Tuning a minibinder against the mercuric resistance operon regulatory protein

The target is the mercuric resistance operon regulatory protein.

Target sequence: MLKIGEIAKQVGVAVGTIRYYETLQLIQPSTRGENGYRYYKPQTIQQLQFIRQAQTLGFSLEEIRQILTVYAEGTPPCSLVQTLLNQKIASLEEKLQQIQTFKAQLESYRDRWQQTHPSNGNEVRNLSVNCNHSPNLSAIEREE

Starting minibinder: SPEPSWYPLIGMLMLLAIPGAEELSREERRERLIEILRTEYGLPDDEEMRRYVEEALDFYESIQ

Here is the predicted structure of the unmutated complex.
Amino acid sequence: MLKIGEIAKQVGVAVGTIRYYETLQLIQPSTRGENGYRYYKPQTIQQLQFIRQAQTLGFSLEEIRQILTVYAEGTPPCSLVQTLLNQKIASLEEKLQQIQTFKAQLESYRDRWQQTHPSNGNEVRNLSVNCNHSPNLSAIEREE
Amino acid sequence: SPEPSWYPLIGMLMLLAIPGAEELSREERRERLIEILRTEYGLPDDEEMRRYVEEALDFYESIQ
């Protein structure tokens, strides 16, 4: 049985992270010794090391829990890992499309702004121009 | 019965994190994994660790 501080040092994680994972049931619950300290089984080191490695690959804690459950029941998790990797790839592809869509929306706004303000030189008159204007507002910003 | 070791699964994930690991031979992947488990995880290079490594290699190949 190991104290939480010993585990934190060995794995390289904060004590608060270990307690957080325990509250999420990702690691086995601690037991209290006669001195009131929290003690963990040595297997907890390996569980924490696995969680860290899986997070480095971009697995969510919920995906990690699925893998932990299958493996703890004695089933090789190979097909689950393959499924989760494919799902992760698909999710990343969707996020890339969302980022590209957002970029295109910003480019469209910039282009509309340039079209509505085609003037060269100092076309900013002594107007009460402010940042609240729509890109398509006519004349209010031009003060002629 | 004893709880299963997590090192075979950790090893499989370590191989997934190495760019180009799929181009390596099984022997080259084995040597990479033994070094990682010895140096980063502090495992002695003994019969038990070698079993973990072989299981990790089997896992890695099964998801390729």

All structures and binding outcomes described here are computed predictions, not measurements.

Within the binder, the Leu9Asp substitution greatly decreases predicted affinity for the target. Leu9, in the binder's first helix, rests against the target's Phe50, Tyr71 and Pro77, while the aspartate variant has no reliable bound structure. Burying a negative charge among those rings is probably too costly. The starting design stays.

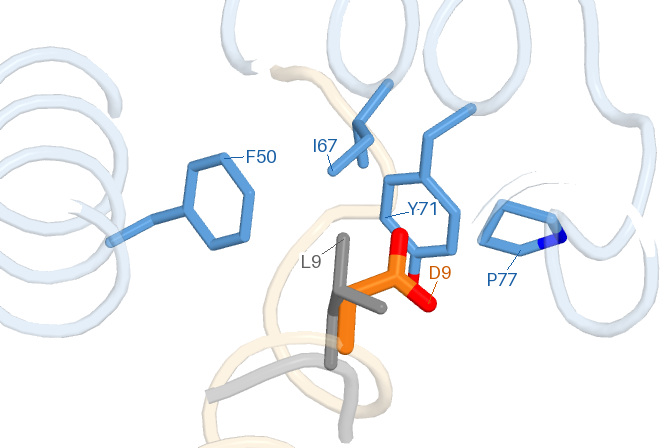
Leu9Asp laid onto the earlier design's pose, with the old side chain in gray, the new one in orange and target Phe50, Ile67, Tyr71 and Pro77 in blue. Dashes in these pictures mark polar contacts in a single prediction; the text goes by what most predictions agree on, which may be fewer bonds.

The Met14Gly/Glu22Arg/Ile63Ser variant is predicted to bind worse than the starting design. Met14 in the first helix touches target Gln53, Ile63 in the third touches target Cys78, and the loop residue Glu22 has no steady partner. The variant cannot be placed with confidence. Losing two nonpolar side chains is a plausible cause, though the substitutions cannot be judged separately.

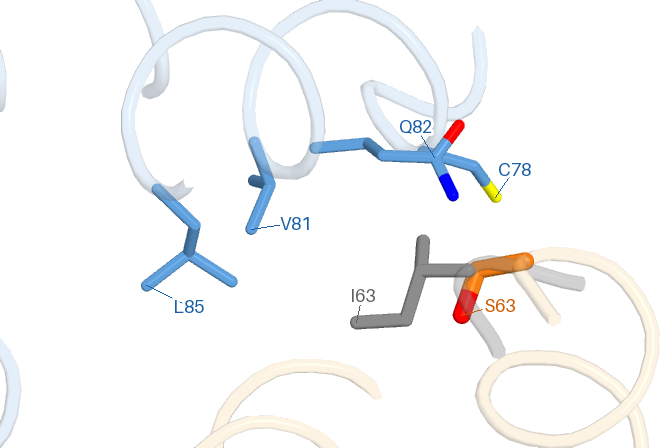
Ile63Ser beside target Cys78, Val81, Gln82 and Leu85.

Following Trp6Tyr, the binder is predicted to bind much more strongly. At the start of the first helix, tyrosine gives up tryptophan's contact with target Phe50 but keeps Gln46, Gln47, Leu68 and Tyr71, reaches Gln43 and adds a hydrogen bond to Gln47. The binder's third helix also gains contacts with target Pro77, Val81 and Gln82, so the smaller ring may let the whole binder settle better. This becomes the best design so far.

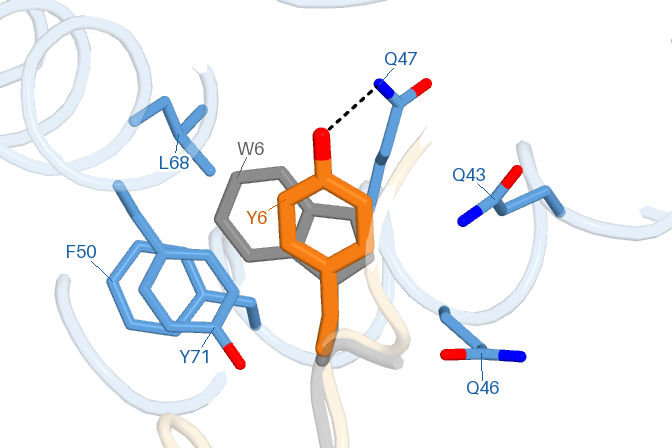
Trp6Tyr among target Gln43, Gln46, Gln47, Phe50, Leu68 and Tyr71.

Tyr6Leu/Phe59Tyr appears to improve modelled binding further. Leu6 loses the contact with target Gln43 and the hydrogen bond to Gln47, yet still nestles against Gln46, Gln47, Leu68 and Tyr71, suggesting that nonpolar packing is enough here. In the third helix, Tyr59 meets target Tyr71, Pro77 and Cys78 just as phenylalanine does. The contacts do not explain the gain, and both substitutions are carried forward.

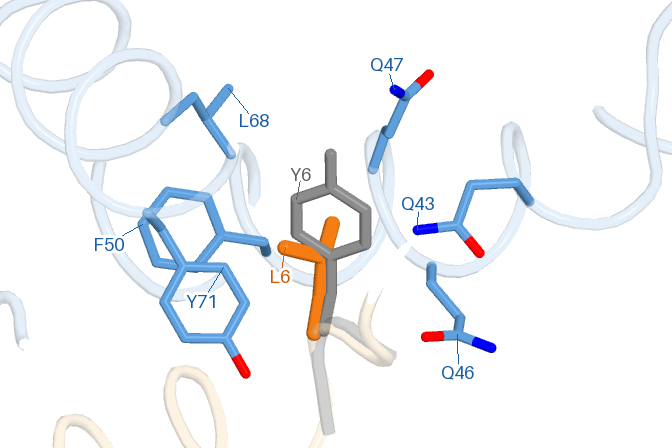
Tyr6Leu among target Gln43, Gln46, Gln47, Leu68 and Tyr71.

The Glu3Met/Leu9Phe change sharply lowers the binder's predicted affinity. In the opening loop, Met3 trades glutamate's hydrogen bond to target Gln28 and contact with Gln43 for Tyr71 and Ala72. Phe9 keeps leucine's partners and adds target Pro76, but binder Tyr59 comes away from target Tyr71 and Pro77. The lost polar anchor, crowding by the larger ring, or both could be responsible.

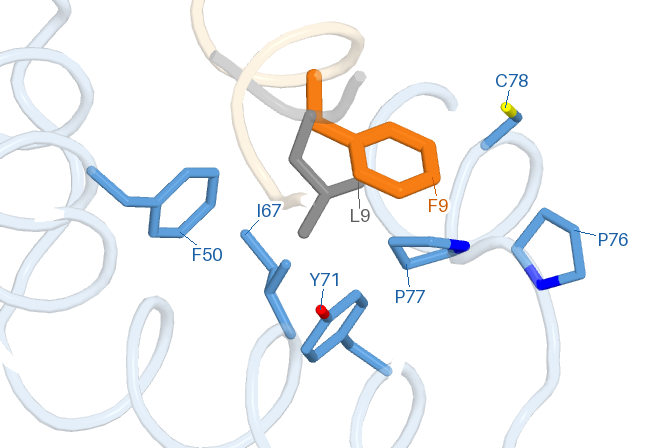
Leu9Phe beside target Phe50, Tyr71, Pro76 and Pro77.

The Glu3Lys/Pro4Tyr/Tyr59Ile variant is expected to bind worse than the best design so far. Lys3 loses the hydrogen bond to target Gln28 and finds no lasting partner. Tyr4 only grazes target Gln43, where proline makes a backbone hydrogen bond, and leaves Tyr71. Ile59 retains target Cys78 but not Tyr71 or Pro77. A new hydrogen bond from binder Glu55 to target Tyr71 apparently cannot compensate.

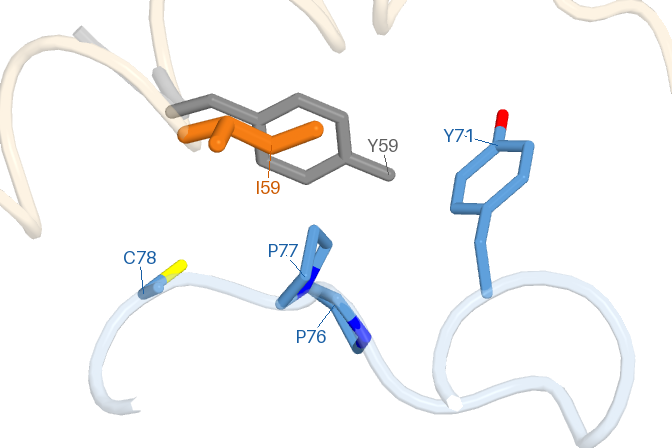
Tyr59Ile near target Tyr71, Pro76, Pro77 and Cys78.

Following Pro4Lys, the binder is predicted to bind about as strongly as before. Lysine preserves this loop position's backbone hydrogen bond to target Gln43 and its packing against Tyr71. An added hydrogen bond to the Tyr71 backbone brings no clear benefit, so Pro4 stays in the best design so far.

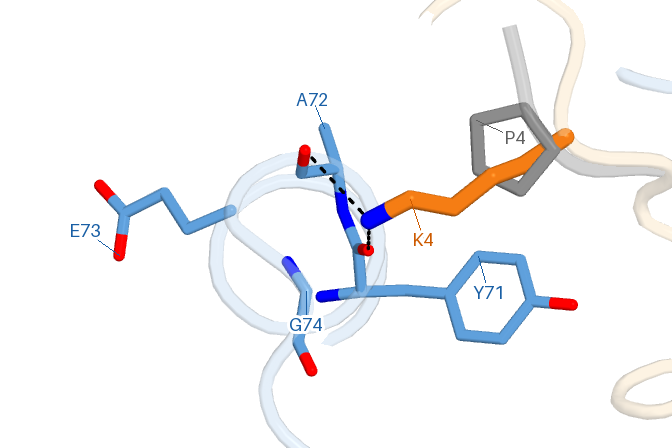
Pro4Lys beside target Tyr71, Ala72, Glu73 and Gly74.

Ser5Asn/Leu6Ile/Tyr59Glu appears to impair computed binding severely. No dependable complex emerges, so the old contacts are the only clues. Ser5, in the opening loop, links target Gln46 and Tyr71 through hydrogen bonds, while Leu6 and Tyr59 both lean on that same tyrosine. Isoleucine branches closer to the backbone than leucine, and glutamate brings charge to a largely nonpolar patch, so there are several possible causes.

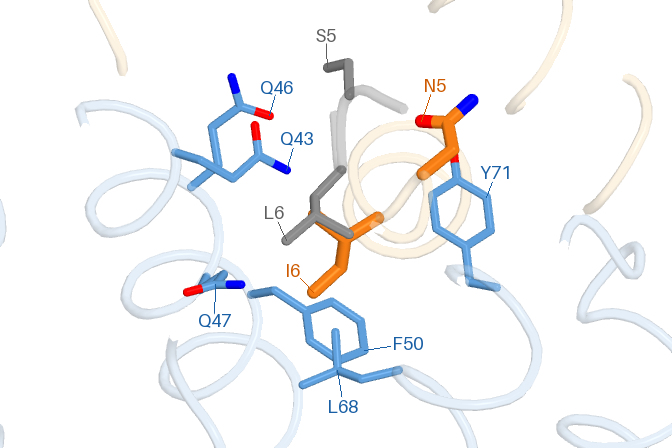
Leu6Ile and Ser5Asn overlaid on the earlier pose, near target Gln46, Gln47, Leu68 and Tyr71.

Within the binder, Pro4Ile/Leu6Tyr/Tyr41Phe leaves predicted affinity about the same. Ile4 adds a contact with target Ala72, Tyr6 restores the hydrogen bond to target Gln47, and Phe41 in the second helix touches target Gln53 as well as Gln49. Meanwhile, binder Glu3 loses its hydrogen bond to target Gln28. Gains and losses may cancel, and the variant is not kept.

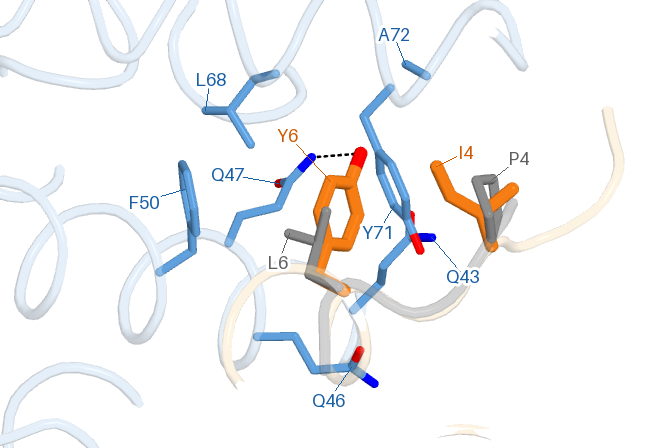
Leu6Tyr and Pro4Ile near target Gln43, Gln47, Tyr71 and Ala72.

The Ala17Leu/Ile63Val variant is predicted to bind far worse. In the first helix, Ala17 only brushes target Gln53 and Leu57, whereas leucine presses against Thr56 and Leu57. Val63 still touches target Cys78 and Val81 but lacks the backbone hydrogen bond to Gln82. Binder Pro4 loses its bond to target Gln43, and binder Tyr59 leaves target Pro77, hinting that extra bulk at position 17 may shift the binder.

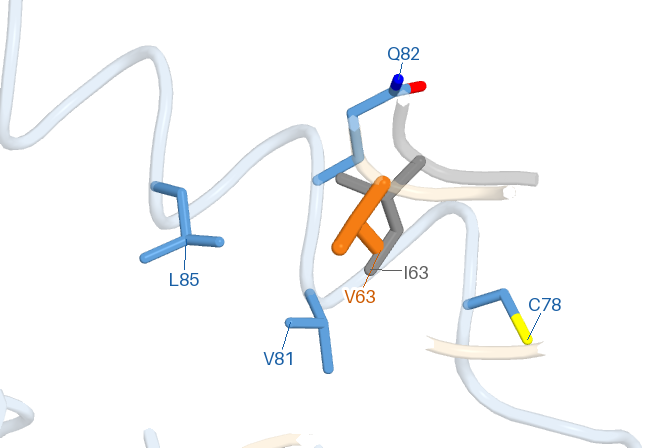
Ile63Val beside target Cys78, Val81, Gln82 and Leu85.

Following Met12Gly/Leu16Ile, the binder is expected to bind much more weakly. Met12 and Leu16 in the first helix cover target Val81 and Leu85 respectively, and the variant finds no convincing placement. Glycine removes a side chain, and both replacements favor helices less than the originals, so packing and helix stability could both suffer.

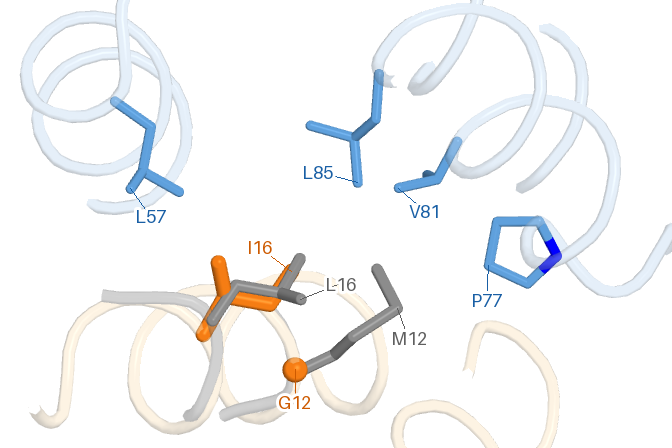
Leu16Ile and Met12Gly overlaid on the earlier pose, near target Leu57, Pro77, Val81 and Leu85.

Pro4Lys/Ser62Gly/Ile63Val appears to improve predicted binding. Lys4 keeps proline's contacts. In the third helix, Gly62 largely gives up serine's contact with target Cys78, while Val63 keeps isoleucine's interactions and adds packing against target Gln82. Binder Leu9, Met12 and Tyr59 gain target Ile67, Pro77 and Pro76 respectively. Since Pro4Lys alone changes little, the smaller residues at the helix end may allow a closer fit, though neither is tested alone. All three substitutions join the best design so far.

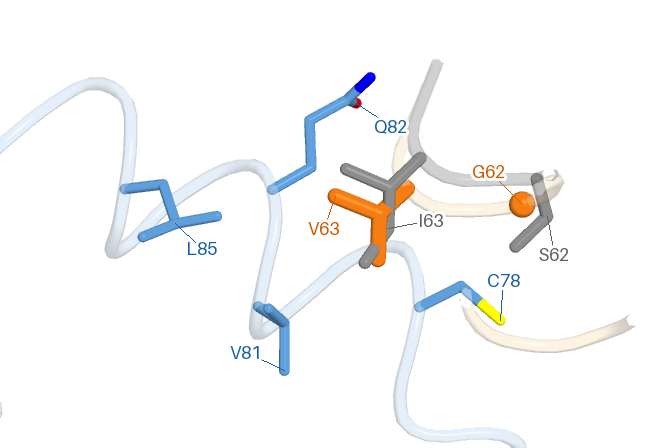
Ile63Val and Ser62Gly beside target Cys78, Val81, Gln82 and Leu85.

The Leu6Glu change greatly decreases the binder's computed affinity. Leucine sits against target Leu68 and Tyr71 as well as Gln46 and Gln47, whereas glutamate leaves the bound arrangement uncertain. Despite its glutamines, this site seems to need nonpolar bulk and to offer a buried carboxylate little in return for lost water.

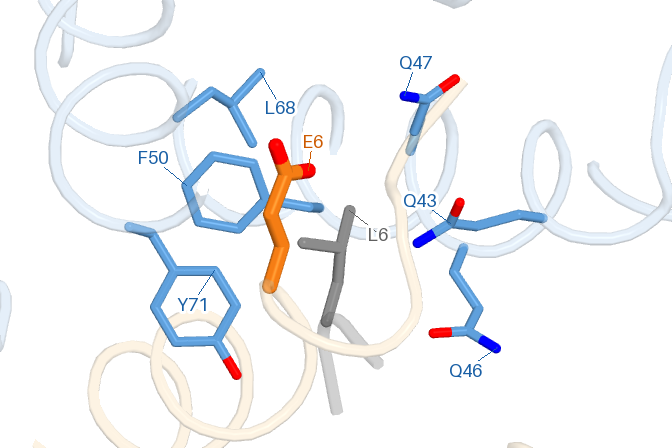
Leu6Glu overlaid on the earlier pose, among target Gln46, Gln47, Leu68 and Tyr71.

The Lys4Pro/Ile10Lys/Tyr59Phe variant is predicted to bind much worse. Pro4 lacks the backbone hydrogen bond to target Gln43 here, and binder Phe59 loses target Cys78. Lys10 in the first helix keeps isoleucine's contacts with target Gln49 and Phe50 and adds hydrogen bonds to Gln49 and Gln53, but binder Glu3 and Met14 lose packing. A charge beside target Phe50 may cost more than the new bonds repay, although that effect is not isolated.

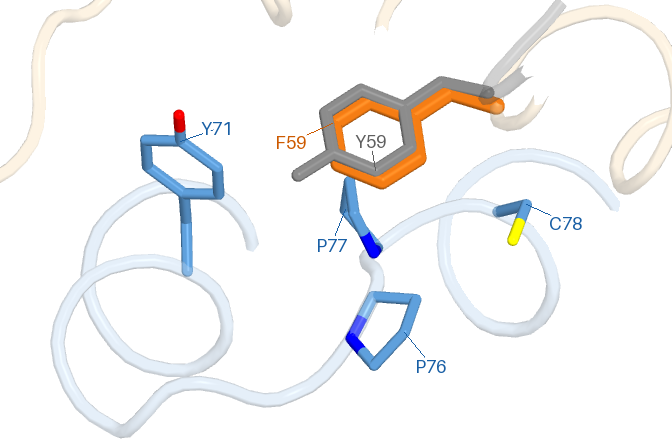
Tyr59Phe near target Tyr71, Pro76, Pro77 and Cys78.

Following Glu3Arg/Ser5Thr, modelled binding is far weaker. In the best design so far, Glu3 forms a hydrogen bond with target Gln28 and a salt bridge with target Lys41, and Ser5 bonds to target Gln46 and Tyr71. The variant has no trustworthy pose. Arginine could repel the lysine, and threonine's extra methyl group could crowd the loop.

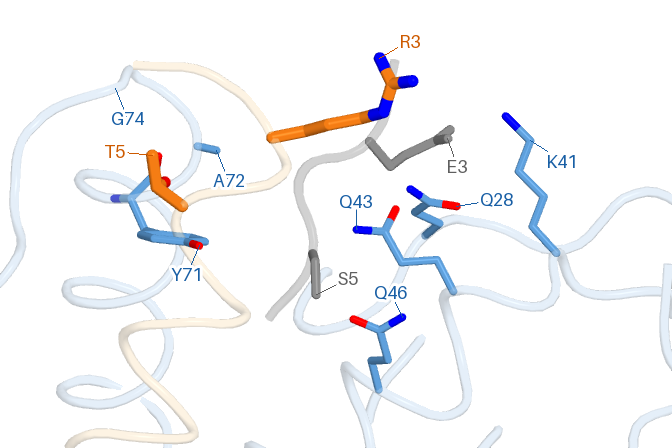
Glu3Arg and Ser5Thr overlaid on the earlier pose, near target Gln28, Lys41, Gln46 and Tyr71.

Pro8His appears to impair predicted binding severely. Pro8 only skims target Tyr71, yet the histidine variant cannot be positioned reliably, so direct contacts do not explain the result. Proline may help shape the start of the first helix, which presents several interface residues.

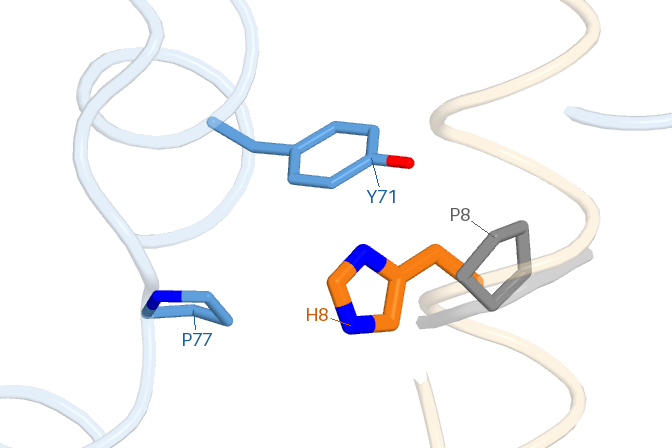
Pro8His overlaid on the earlier pose, near target Tyr71 and Pro77.

Within the binder, Ser5Asn/Leu6Phe/Leu13Phe decreases predicted affinity. Asn5 loses serine's hydrogen bond to target Gln46, while Phe6 keeps leucine's partners. In the first helix, Leu13 lies against target Phe50, Gln53, Ala54 and Leu57; phenylalanine leaves Gln53 and adds the target's Phe59, Ile67 and Val81. Binder Glu3 also loses its bond to target Gln28. The wider packing seems not to offset a loosened opening loop.

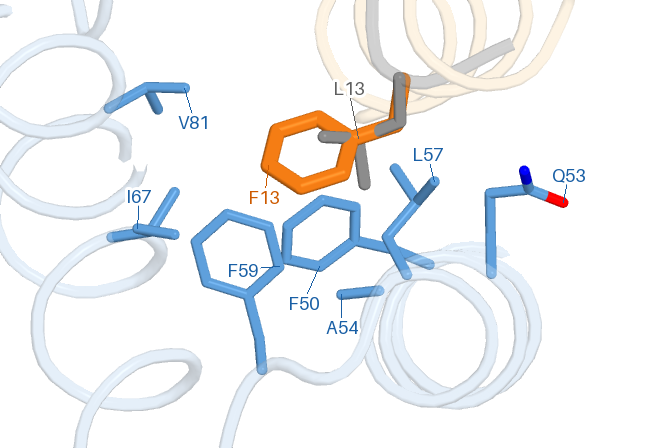
Leu13Phe among target Phe50, Ala54, Leu57, Phe59, Ile67 and Val81.

The Leu13Trp variant is expected to bind far worse. Leucine's fit against target Phe50, Gln53, Ala54 and Leu57 gives way to an uncertain complex. Tryptophan is also hydrophobic, so the likely problem is the size of its rigid double ring.

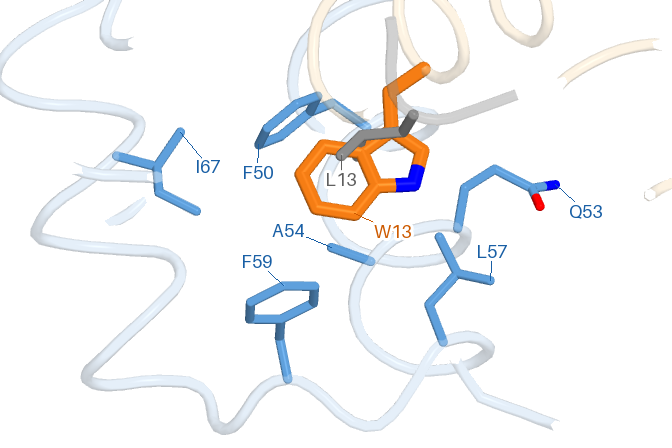
Leu13Trp among target Phe50, Gln53, Ala54, Leu57, Phe59 and Ile67.

Following Glu3Asp/Tyr7Arg/Leu13Arg, the binder is predicted to bind much more weakly. With no reliable pose, each substitution is a suspect. Aspartate shortens the reach toward target Gln28 and Lys41. Arg7 replaces a first-helix tyrosine that rests on target Gln46 and hydrogen-bonds to Gln49, and Arg13 brings charge into leucine's mostly nonpolar site.

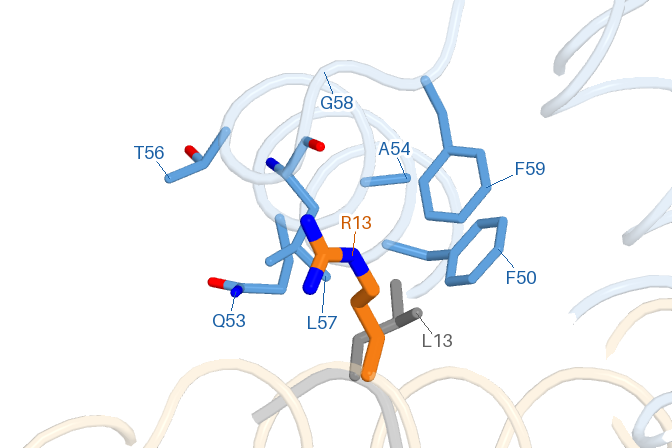
Leu13Arg overlaid on the earlier pose, among target Phe50, Gln53, Ala54 and Leu57.

The best design overall carries Pro4Lys/Trp6Leu/Phe59Tyr/Ser62Gly/Ile63Val. It is predicted to bind far better than the starting design, with a confidently modelled interface.

Final sequence: SPEKSLYPLIGMLMLLAIPGAEELSREERRERLIEILRTEYGLPDDEEMRRYVEEALDYYEGVQ

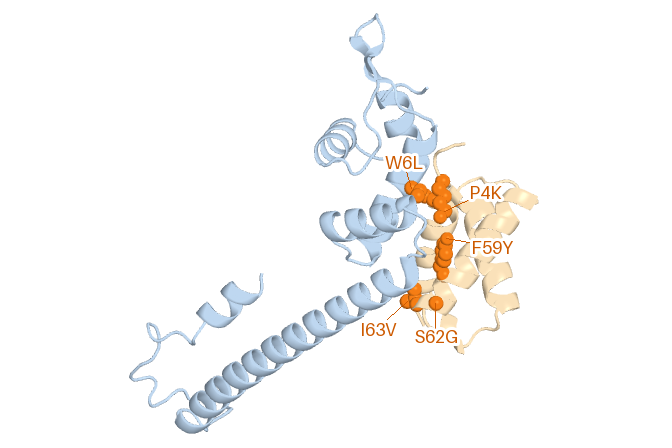
The final complex, with the target in pale blue, the binder in pale orange and side chains that differ from the start as orange spheres.

Against this target, the predictions favor a first helix with a face of medium-sized nonpolar side chains. Binder Leu6, Leu9, Ile10, Met12, Leu13 and Leu16 cover a surface that includes target Phe50, Leu57, Leu68, Tyr71, Pro77, Val81 and Leu85. Position 6 does well with leucine or tyrosine, and leucine remains the preferred choice at 9 and 13.

Around that face, the favored designs keep polar anchors: Glu3 for target Gln28 and Lys41, Ser5 for target Gln46, and Tyr7 for target Gln49. Position 4 bonds through its backbone and accepts proline, lysine or isoleucine. In the third helix, the predictions favor Tyr59 against target Tyr71, Pro76, Pro77 and Cys78, followed by a small Gly62 and a nonpolar Val63. The evidence for the anchors and the third helix comes only from combined substitutions.

The clearest things to avoid are negative charge at binder positions 6 and 9, tryptophan at 6 or 13, and histidine in place of Pro8. Added contacts at one position are no guarantee of better predicted binding, especially when the opening loop or third helix loses its hold.